# Minibinder contacts with an Arm DNA-binding domain

The binder covered a largely helical surface of an Arm DNA-binding domain-containing protein from Wielerella bovis, where exposed hydrophobic side chains lay among charged and polar ones. All structures and outcomes were computational predictions, and none was confirmed by experiment.

Target sequence: MALNDKQIRLAKAIGKKQKLTDGNGLYLEITPKGTKVFRFDFAIQRKCQTLTIGKYPAVSLSEARIAAENARIQVSLGNNPATAKQETIAARKTTFFNITTQWHNAY

Starting minibinder, 80 residues: SRARTRRLIARRFRTLIAATRRAIKQANPAHARSLRRRLRTAEREQREFRRDPGAPLQEAGKQVNEITAAYLEVRARMKQ

Co-folded model of the target and the binder:
């Protein structure tokens, strides 16, 4: 069942990690202290990995869905969205929601 | 599969274009100019993508990802 903004706003810390699923690998993780982080689970070459998208509310639900969709495209192409190459830094202050780095960024 | 990946890219173009049009309505003149440039690029790339069903998907996926990232940067600036 997909998330909505009301669920996210009203979710409270319960002293342990929580996972609220949106679907297709996207979920909101709530830490024991109450930090709300969007994450995206994926698999490449049968190895499960997690992309950290960003913290709510700086990253909105709609923005997290966009990031997850872009990551799904990269996975479908055989690329790892967590290791995207950094192109040109144009002094733009994008949040950590910065997925402008390209797939070919080797590590 | 190629078919699945092509559907994902097509959807990304559609949702990006719709989101950009909505954002233009809420933007100040400077942001609206930037968003209109990005919209024109997205619409051109969508047409080229539709025109060639056999086109390499690596390049198409790269292009839609880059246009999306540029859109998100403008949106982040609008929220500051």
């Amino acid at each position: 069942m997909a998330l909505n903004d009301k669920q996210i706003r009203l979710a409270k810390a319960i002293g342990k990690k929580q996972k609220l699923t949106d679907g297709n690998g996207l979920y909101l993780e709530i830490t024991p202290k109450g930090t709300k982080v969007f994450r995206f689970d994926f698999a490449i070459q049968r190895k499960c990995q997690t992309l950290t998208i960003g913290k709510y509310p700086a990253v909105s639900l709609s923005e997290a869905r966009i990031a997850a969709e872009n990551a799904r495209i990269q996975v479908s192409l055989g690329n790892n969205p967590a290791t995207a190459k950094q192109e040109t830094i144009a002094a733009r202050k994008t949040t950590f929601f910065n997925i402008t780095t390209q797939w070919h960024n080797a590590y | 599969s190629r078919a699945r990946t092509r559907r994902l890219i097509a959807r990304r173009f559609r949702t990006l274009i719709a989101a950009t049009r909505r954002a233009i309505k809420q933007a100040n003149p400077a942001h609206a100019r930037s968003l209109r440039r990005r919209l024109r690029t997205a619409e051109r790339e969508q047409r080229e993508f539709r025109r060639d069903p056999g086109a390499p998907l690596q390049e198409a996926g790269k292009q839609v990802n880059e246009i999306t990232a540029a859109y998100l940067e403008v949106r982040a600036r609008m929220k500051q």

Binder helix 1 lay against target Ile66, Glu69, Ile73 and Ser76, while helix 3 ran from target Leu77 and Asn79 past Asn70 to Glu63. All mutations were in the binder. Each design was built on and compared with the baseline, the best design up to that point.

## Along helix 3

The first design combined glutamine 58 to leucine, alanine 69 to valine and glutamate 73 to aspartate, and predicted binding deteriorated sharply. No reliable binding arrangement emerged. Binder Gln58 had hydrogen-bonded to target Asn79 and the Leu77 backbone, which a leucine side chain cannot do. Binder Glu73 had rested against target Thr94, whereas Ala69 had no stable contact. The individual effects could not be separated.

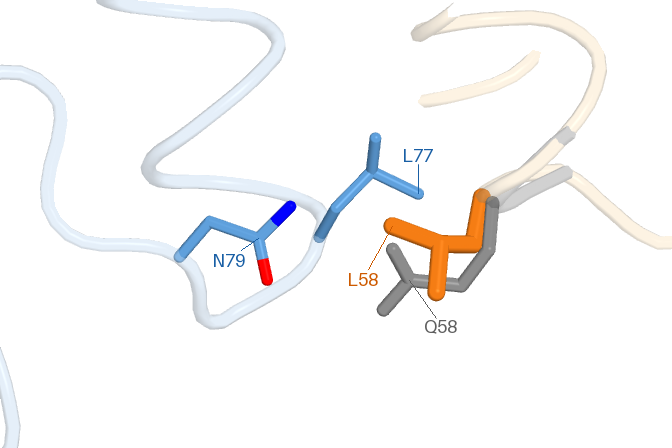
Glutamine 58 to leucine, overlaid on the earlier pose near target Leu77 and Asn79, with the old side chain gray, the new one orange and target residues blue. Each close-up shows one of several predicted models, with close polar atoms joined by dashes; the discussion ignores those that don't recur across predictions.

Threonine 68 to tyrosine was predicted to reduce affinity greatly. The threonine had sat against target Asn70, and the mutant could not be placed with confidence. A large aromatic ring probably did not fit this close approach between helices.

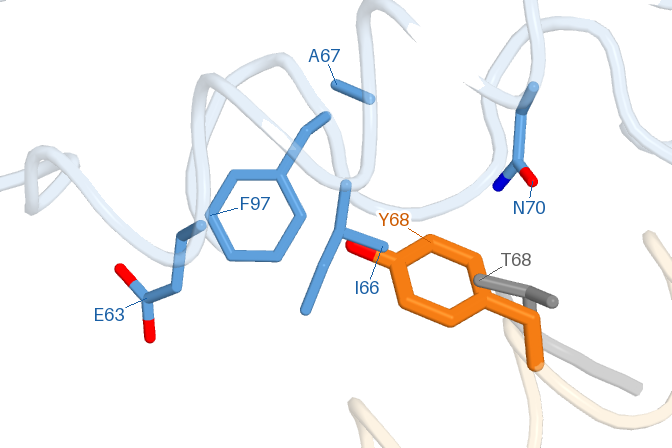
Threonine 68 to tyrosine, with target Glu63, Ile66, Ala67, Asn70 and Phe97.

When threonine 68 to valine was modeled, the complex was strongly destabilized, again without a dependable pose. Valine is about the size of threonine but has a methyl in place of the hydroxyl, suggesting that polarity also mattered beside the amide of target Asn70.

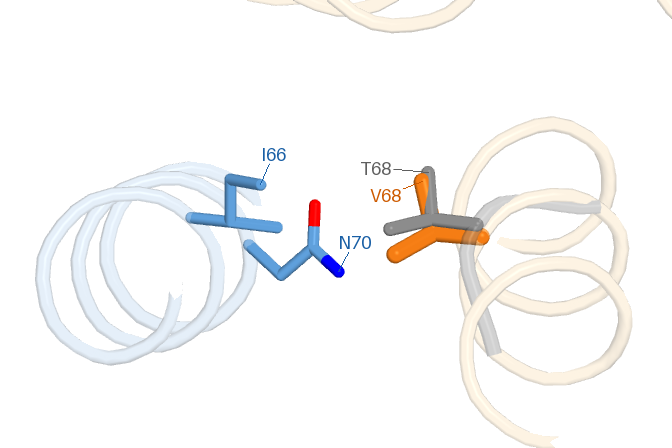
Threonine 68 to valine, overlaid on the earlier pose near target Ile66 and Asn70.

Leucine 57 to alanine gave a probably weaker binder. Both side chains only grazed target Leu77, but the binder shifted. Its Asn65 gained contact with target Gln74, while hydrogen bonds were lost from Thr5 to target Ser76 and from Gln58 to target Leu77 and Asn79. The leucine may have helped position these neighbors.

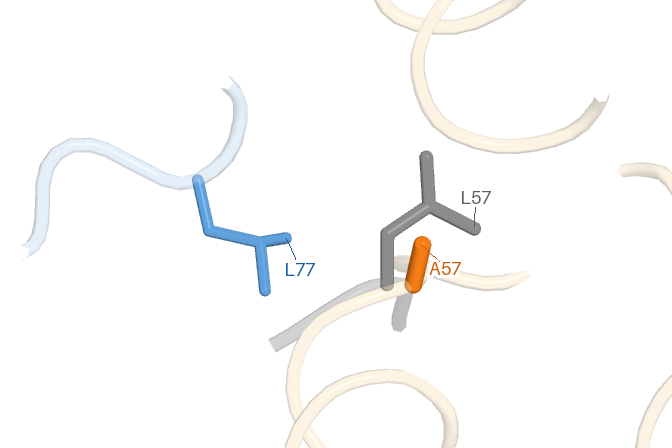
Leucine 57 to alanine, beside target Leu77.

With leucine 72 to methionine, predicted binding was essentially unchanged. The leucine had touched target Glu63, Ile66 and Phe97, and the methionine retained only Glu63 in a shifted pose, so the other contacts appeared dispensable. The starting design remained the baseline.

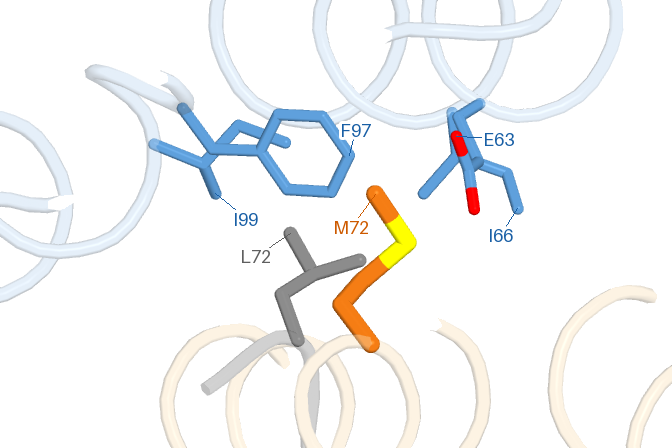
Leucine 72 to methionine, with target Glu63, Ile66, Phe97 and Ile99.

## Helix 1 and the middle of helix 3

On mutation of threonine 5 to isoleucine, modeled binding deteriorated. Isoleucine still lay against target Ser76 and Leu77, but the hydrogen bond to Ser76 disappeared and the pose moved. Extra hydrophobic bulk apparently could not replace the hydroxyl at this edge.

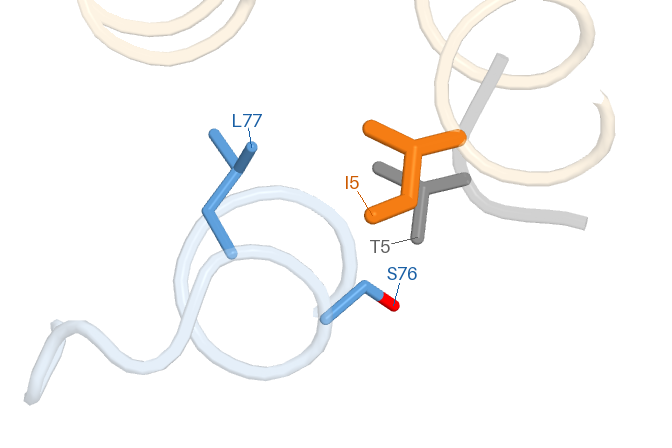
Threonine 5 to isoleucine, beside target Ser76 and Leu77.

Together, arginine 11 to lysine, leucine 16 to isoleucine and glutamate 66 to lysine were predicted to reduce affinity. The lysine at position 11 preserved the salt bridge to target Glu69, and binder positions 16 and 66 had no persistent target contact before or after. The contacts did not explain the decline.

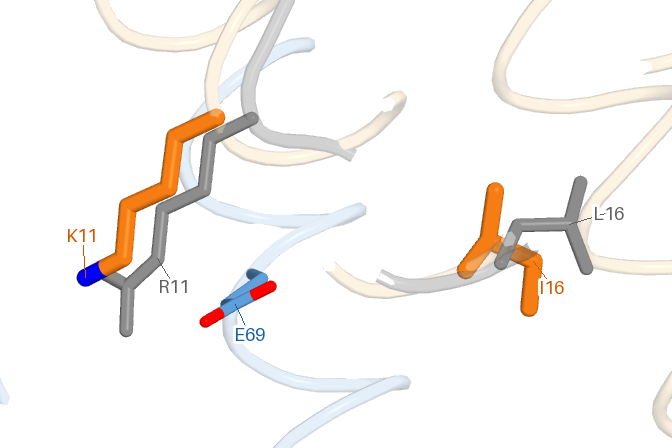
Arginine 11 to lysine and leucine 16 to isoleucine, with target Glu69.

When threonine 68 to serine was modeled, the complex was stabilized. Where threonine had simply rested against target Asn70, serine formed a hydrogen bond with it. Binder Asn65 also gained a hydrogen bond to the Asn70 backbone, and Tyr71 settled against target Ile66. Removing the methyl while keeping the hydroxyl may have allowed a closer fit. This design became the baseline.

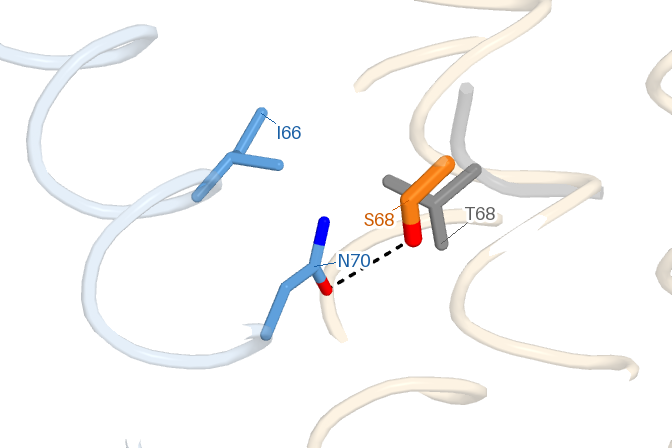
Threonine 68 to serine, beside target Ile66 and Asn70.

Combining leucine 8 to aspartate, serine 68 to valine and glutamate 73 to aspartate gave a probably much weaker binder, whose placement was uncertain. Valine removed the hydroxyl that had bonded to target Asn70 and had already fared badly alone. Aspartate also introduced a charge where binder Leu8 had skimmed target Arg72, Ile73 and Ser76. Binder Glu73 had no regular contact in this baseline.

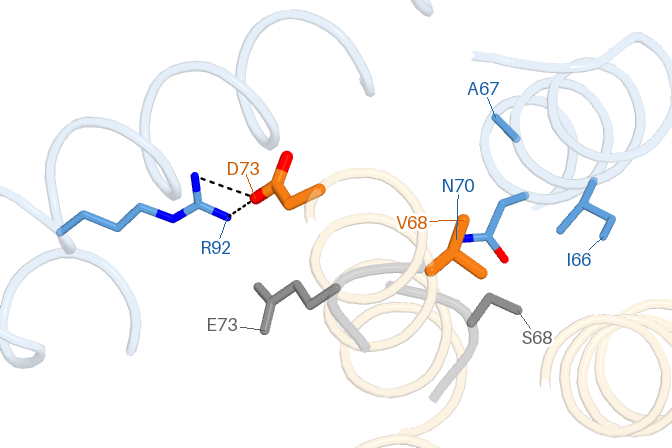
Serine 68 to valine and glutamate 73 to aspartate, with target Ile66, Ala67, Asn70 and Arg92.

With asparagine 65 to glutamine, leucine 72 to phenylalanine and lysine 79 to arginine, predicted binding fell below the baseline. The longer amide at position 65 left target Asn70 and bonded to Gln74. Phenylalanine added contact with target Phe97, while arginine kept the salt bridge to target Glu63 but lost the hydrogen bond to the Ala58 backbone. Helix 1 gained contacts with target Glu69 and Asn70, but binder Tyr71 left target Ile66. No single cause was isolated.

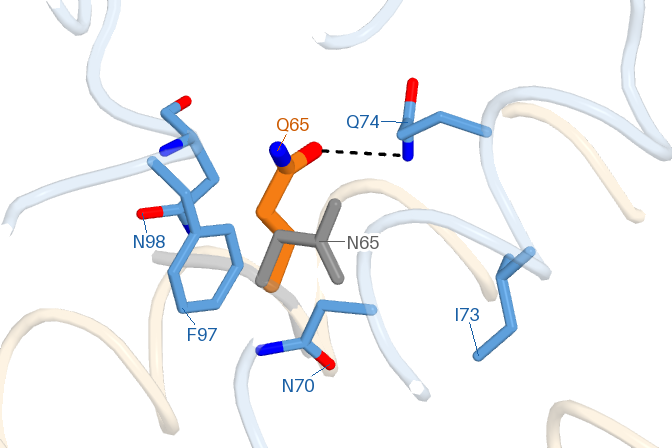
Asparagine 65 to glutamine, with target Asn70, Ile73, Gln74, Phe97 and Asn98.

## Target Glu69 and the Leu77 edge

After threonine 15 was changed to arginine, computed binding improved. The threonine had scarcely reached target Glu69, whereas arginine lay along it and formed a salt bridge in an adjusted pose. Length and positive charge both appeared to suit this exposed carboxylate. The mutation was carried forward alongside Ser68.

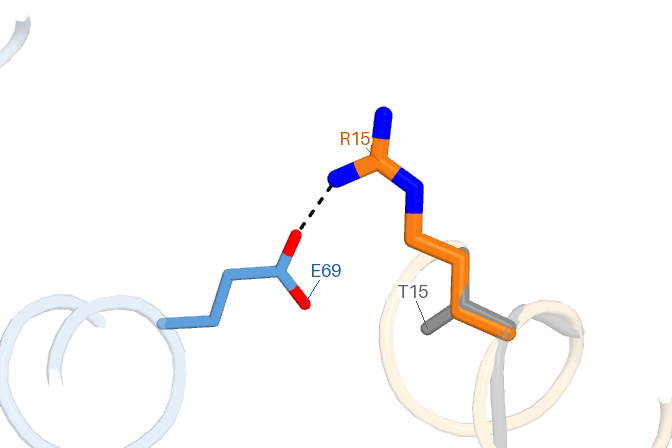
Threonine 15 to arginine beside target Glu69, with the old binder overlaid on the new pose.

Arginine 15 to serine, leucine 16 to isoleucine and serine 68 to threonine were jointly predicted to reduce affinity severely. Position 15 lost its hold on target Glu69, a plausible contributor, and position 16 still had no consistent contact. Serine 68 now only brushed target Ile66 and Asn70, as did its replacement. The pose shifted, breaking the hydrogen bond from binder Asn65 to the target Asn70 backbone and separating binder Tyr71 from target Ile66.

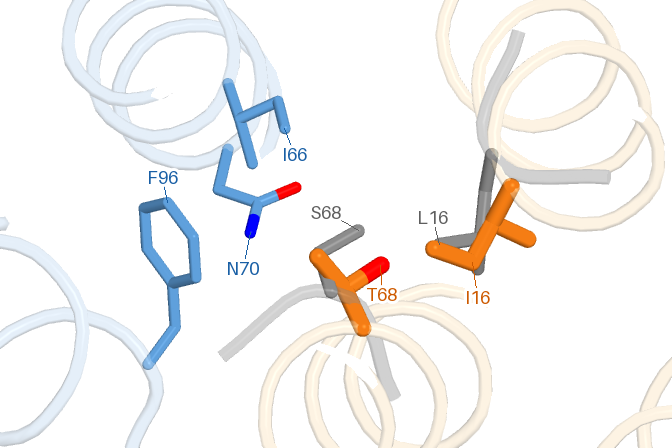
Serine 68 to threonine and leucine 16 to isoleucine, with target Ile66, Asn70 and Phe96.

When leucine 57 to phenylalanine, glutamine 58 to glutamate and tyrosine 71 to tryptophan were modeled together, the complex was greatly destabilized and no credible pose was found. Glutamate lacks the amide with which binder Gln58 could donate a hydrogen bond to the target Leu77 backbone. The larger rings might also have crowded target Leu77 and Ile66.

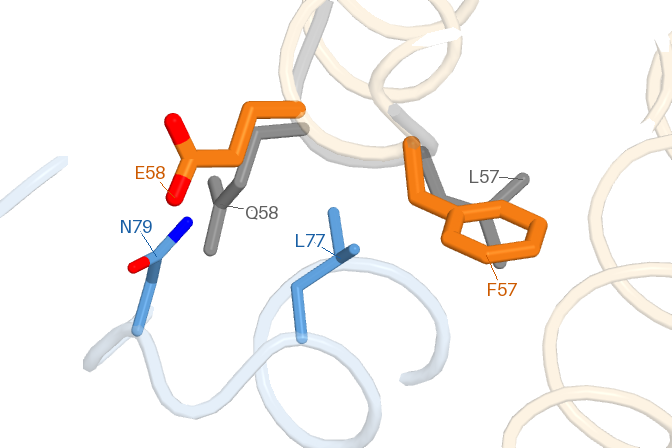
Glutamine 58 to glutamate and leucine 57 to phenylalanine, overlaid on the earlier pose near target Leu77 and Asn79.

Glutamine 58 to arginine alone gave a probably weaker binder. Arginine retained the hydrogen bonds to target Asn79 and the Leu77 backbone but no longer nestled against Leu77, and the pose changed. Hydrogen bonding alone seemed insufficient, with the shorter, neutral amide fitting better.

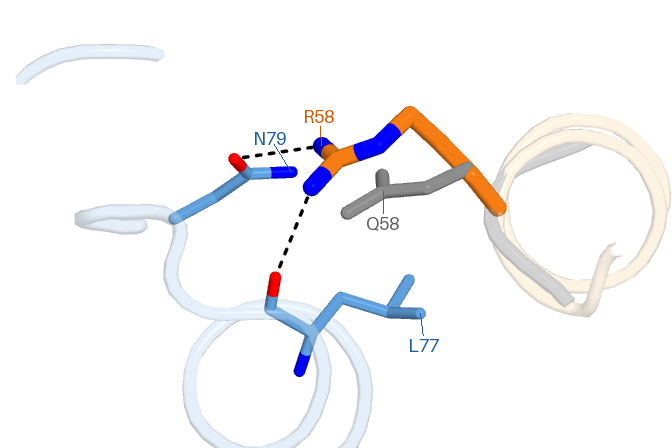
Glutamine 58 to arginine near target Leu77 and Asn79, with the old binder overlaid on the new pose.

With alanine 10 to glutamate, arginine 15 to threonine and threonine 41 to asparagine, predicted binding deteriorated steeply. Position 15 traded its salt bridge and close contact with target Glu69 for a hydrogen bond. Binder positions 10 and 41, the latter in helix 2, formed no lasting target contact. Loss of the arginine was the likeliest cause, although indirect effects of the others remained possible.

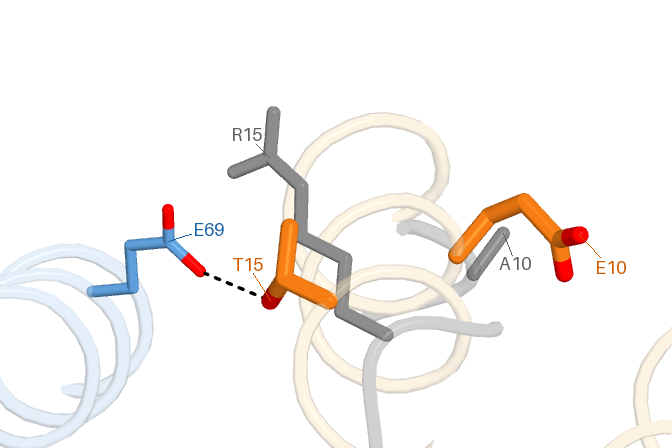
Arginine 15 to threonine and alanine 10 to glutamate, with target Glu69.

## From target Ile73 to Glu63

For arginine 12 to phenylalanine, serine 68 to threonine and arginine 75 to methionine, modeled binding improved over the baseline. Position 12 gave up target Ile66 and a salt bridge to Glu69, leaving a hydrophobic ring against Ile73. Threonine and methionine made firmer contact with target Asn70 and Glu63, respectively, than their predecessors.

The binder also repositioned. Its Val64 met target Asn70 and Ile73, and its Gly61 backbone bonded to target Gln74. Binder Thr5 and Asn65 lost hydrogen bonds to the target backbone, and Gln58 loosened against target Leu77. All three mutations entered the baseline, and none could be credited alone.

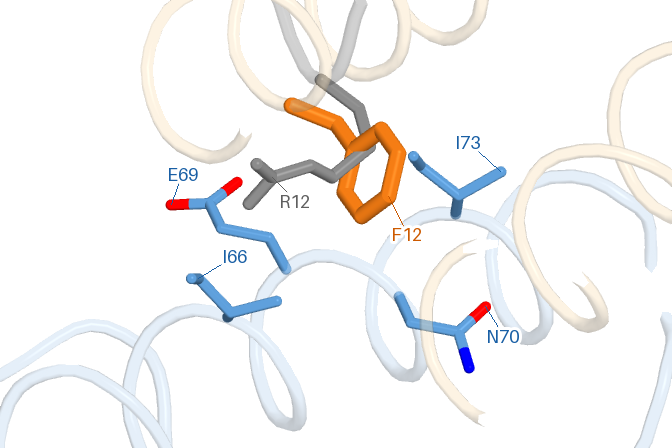
Arginine 12 to phenylalanine, with target Ile66, Glu69, Asn70 and Ile73.

Lysine 79 to serine was predicted to preserve affinity, despite removing the salt bridge to target Glu63 and the hydrogen bond to the target Ala58 backbone. These peripheral interactions may have been too exposed to solvent to contribute much. The baseline was kept.

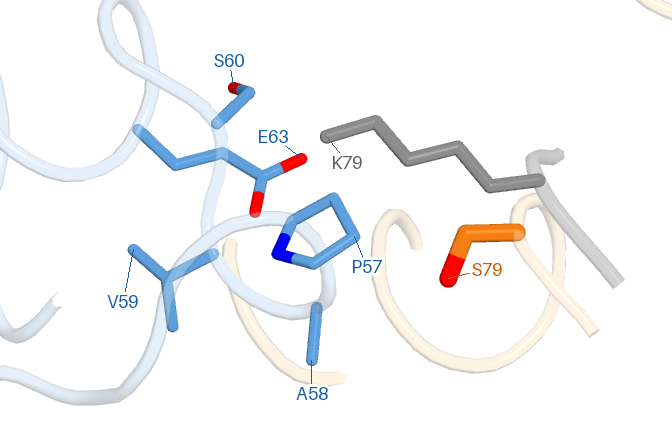
Lysine 79 to serine, with target Pro57, Ala58, Val59, Ser60 and Glu63.

When alanine 19 to valine was modeled, the complex was practically unaffected. Alanine had lightly touched target Ser62 and Ile66, and valine pressed more closely against Ile66. The added contact brought no clear benefit and was not adopted.

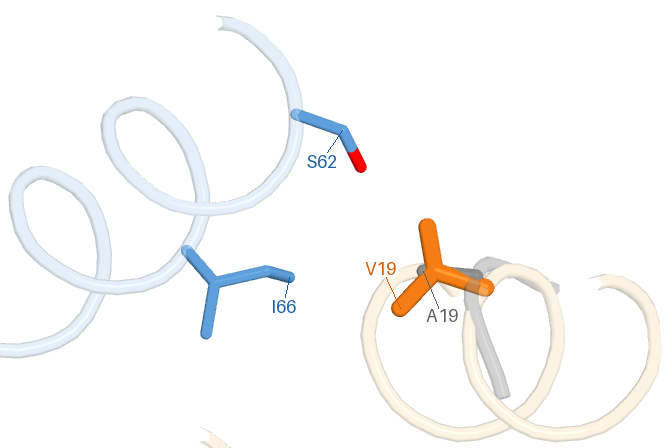
Alanine 19 to valine, beside target Ser62 and Ile66.

Leucine 8 to threonine, threonine 68 to asparagine and methionine 75 to alanine together gave a probably weaker binder. Position 8 kept target Ile73 but lost Arg72, asparagine touched target Ala67 as well as Asn70, and alanine hardly reached target Glu63. Binder Phe12 gained target Ile66 and Asn70, and Arg11 drew closer to target Glu69 and away from the like-charged Arg72. However, binder Tyr71 lost target Ile66. The lost contacts may have outweighed the gains.

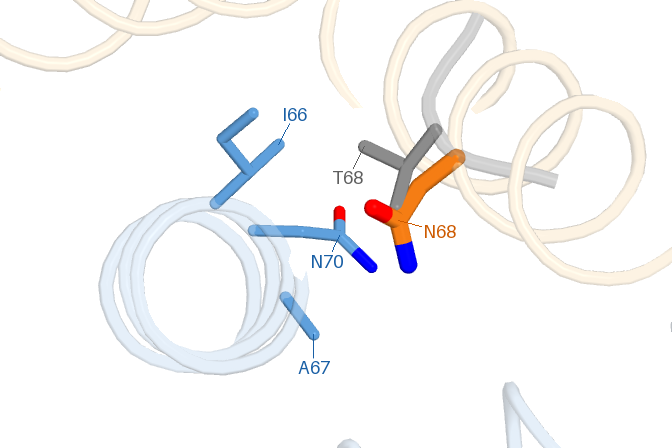
Threonine 68 to asparagine, with target Ile66, Ala67 and Asn70.

## The resulting interface

The best design differed from the start by arginine 12 to phenylalanine, threonine 15 to arginine and arginine 75 to methionine, with position 68 back at threonine. It had a confidently modeled interface and was predicted to bind far better than the starting design.

Final sequence: SRARTRRLIARFFRRLIAATRRAIKQANPAHARSLRRRLRTAEREQREFRRDPGAPLQEAGKQVNEITAAYLEVMARMKQ

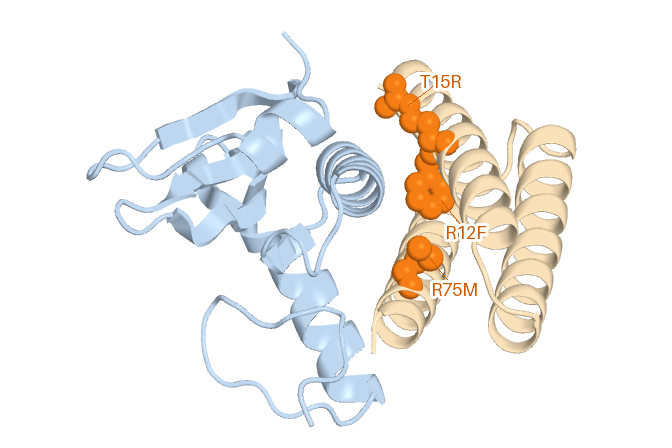
The whole final complex, with the target pale blue, the binder pale orange and side chains that differ from the start as orange spheres.

The predictions favored a long, positive side chain at binder position 15, joining Arg11 at target Glu69. Opposite target Asn70, position 68 needed a small hydroxyl-bearing residue, with serine or threonine suiting different backgrounds. At the edge formed by target Ser76, Leu77 and Asn79, the models preferred the hydroxyl of Thr5 and the neutral amide of Gln58, supported by Leu57.

Hydrophobic binder residues covered the center, with Leu8, Ile9, Phe12 and Val64 on target Ile73, and Leu16 and Tyr71 on target Ile66. Phe12 and Met75, the latter against target Glu63, were favored only as part of a combination. Binder positions 19, 72 and 79 tolerated the single mutations tried. The predictions argued against valine or tyrosine at position 68, isoleucine at 5, alanine at 57, arginine at 58 and shortening of Arg15.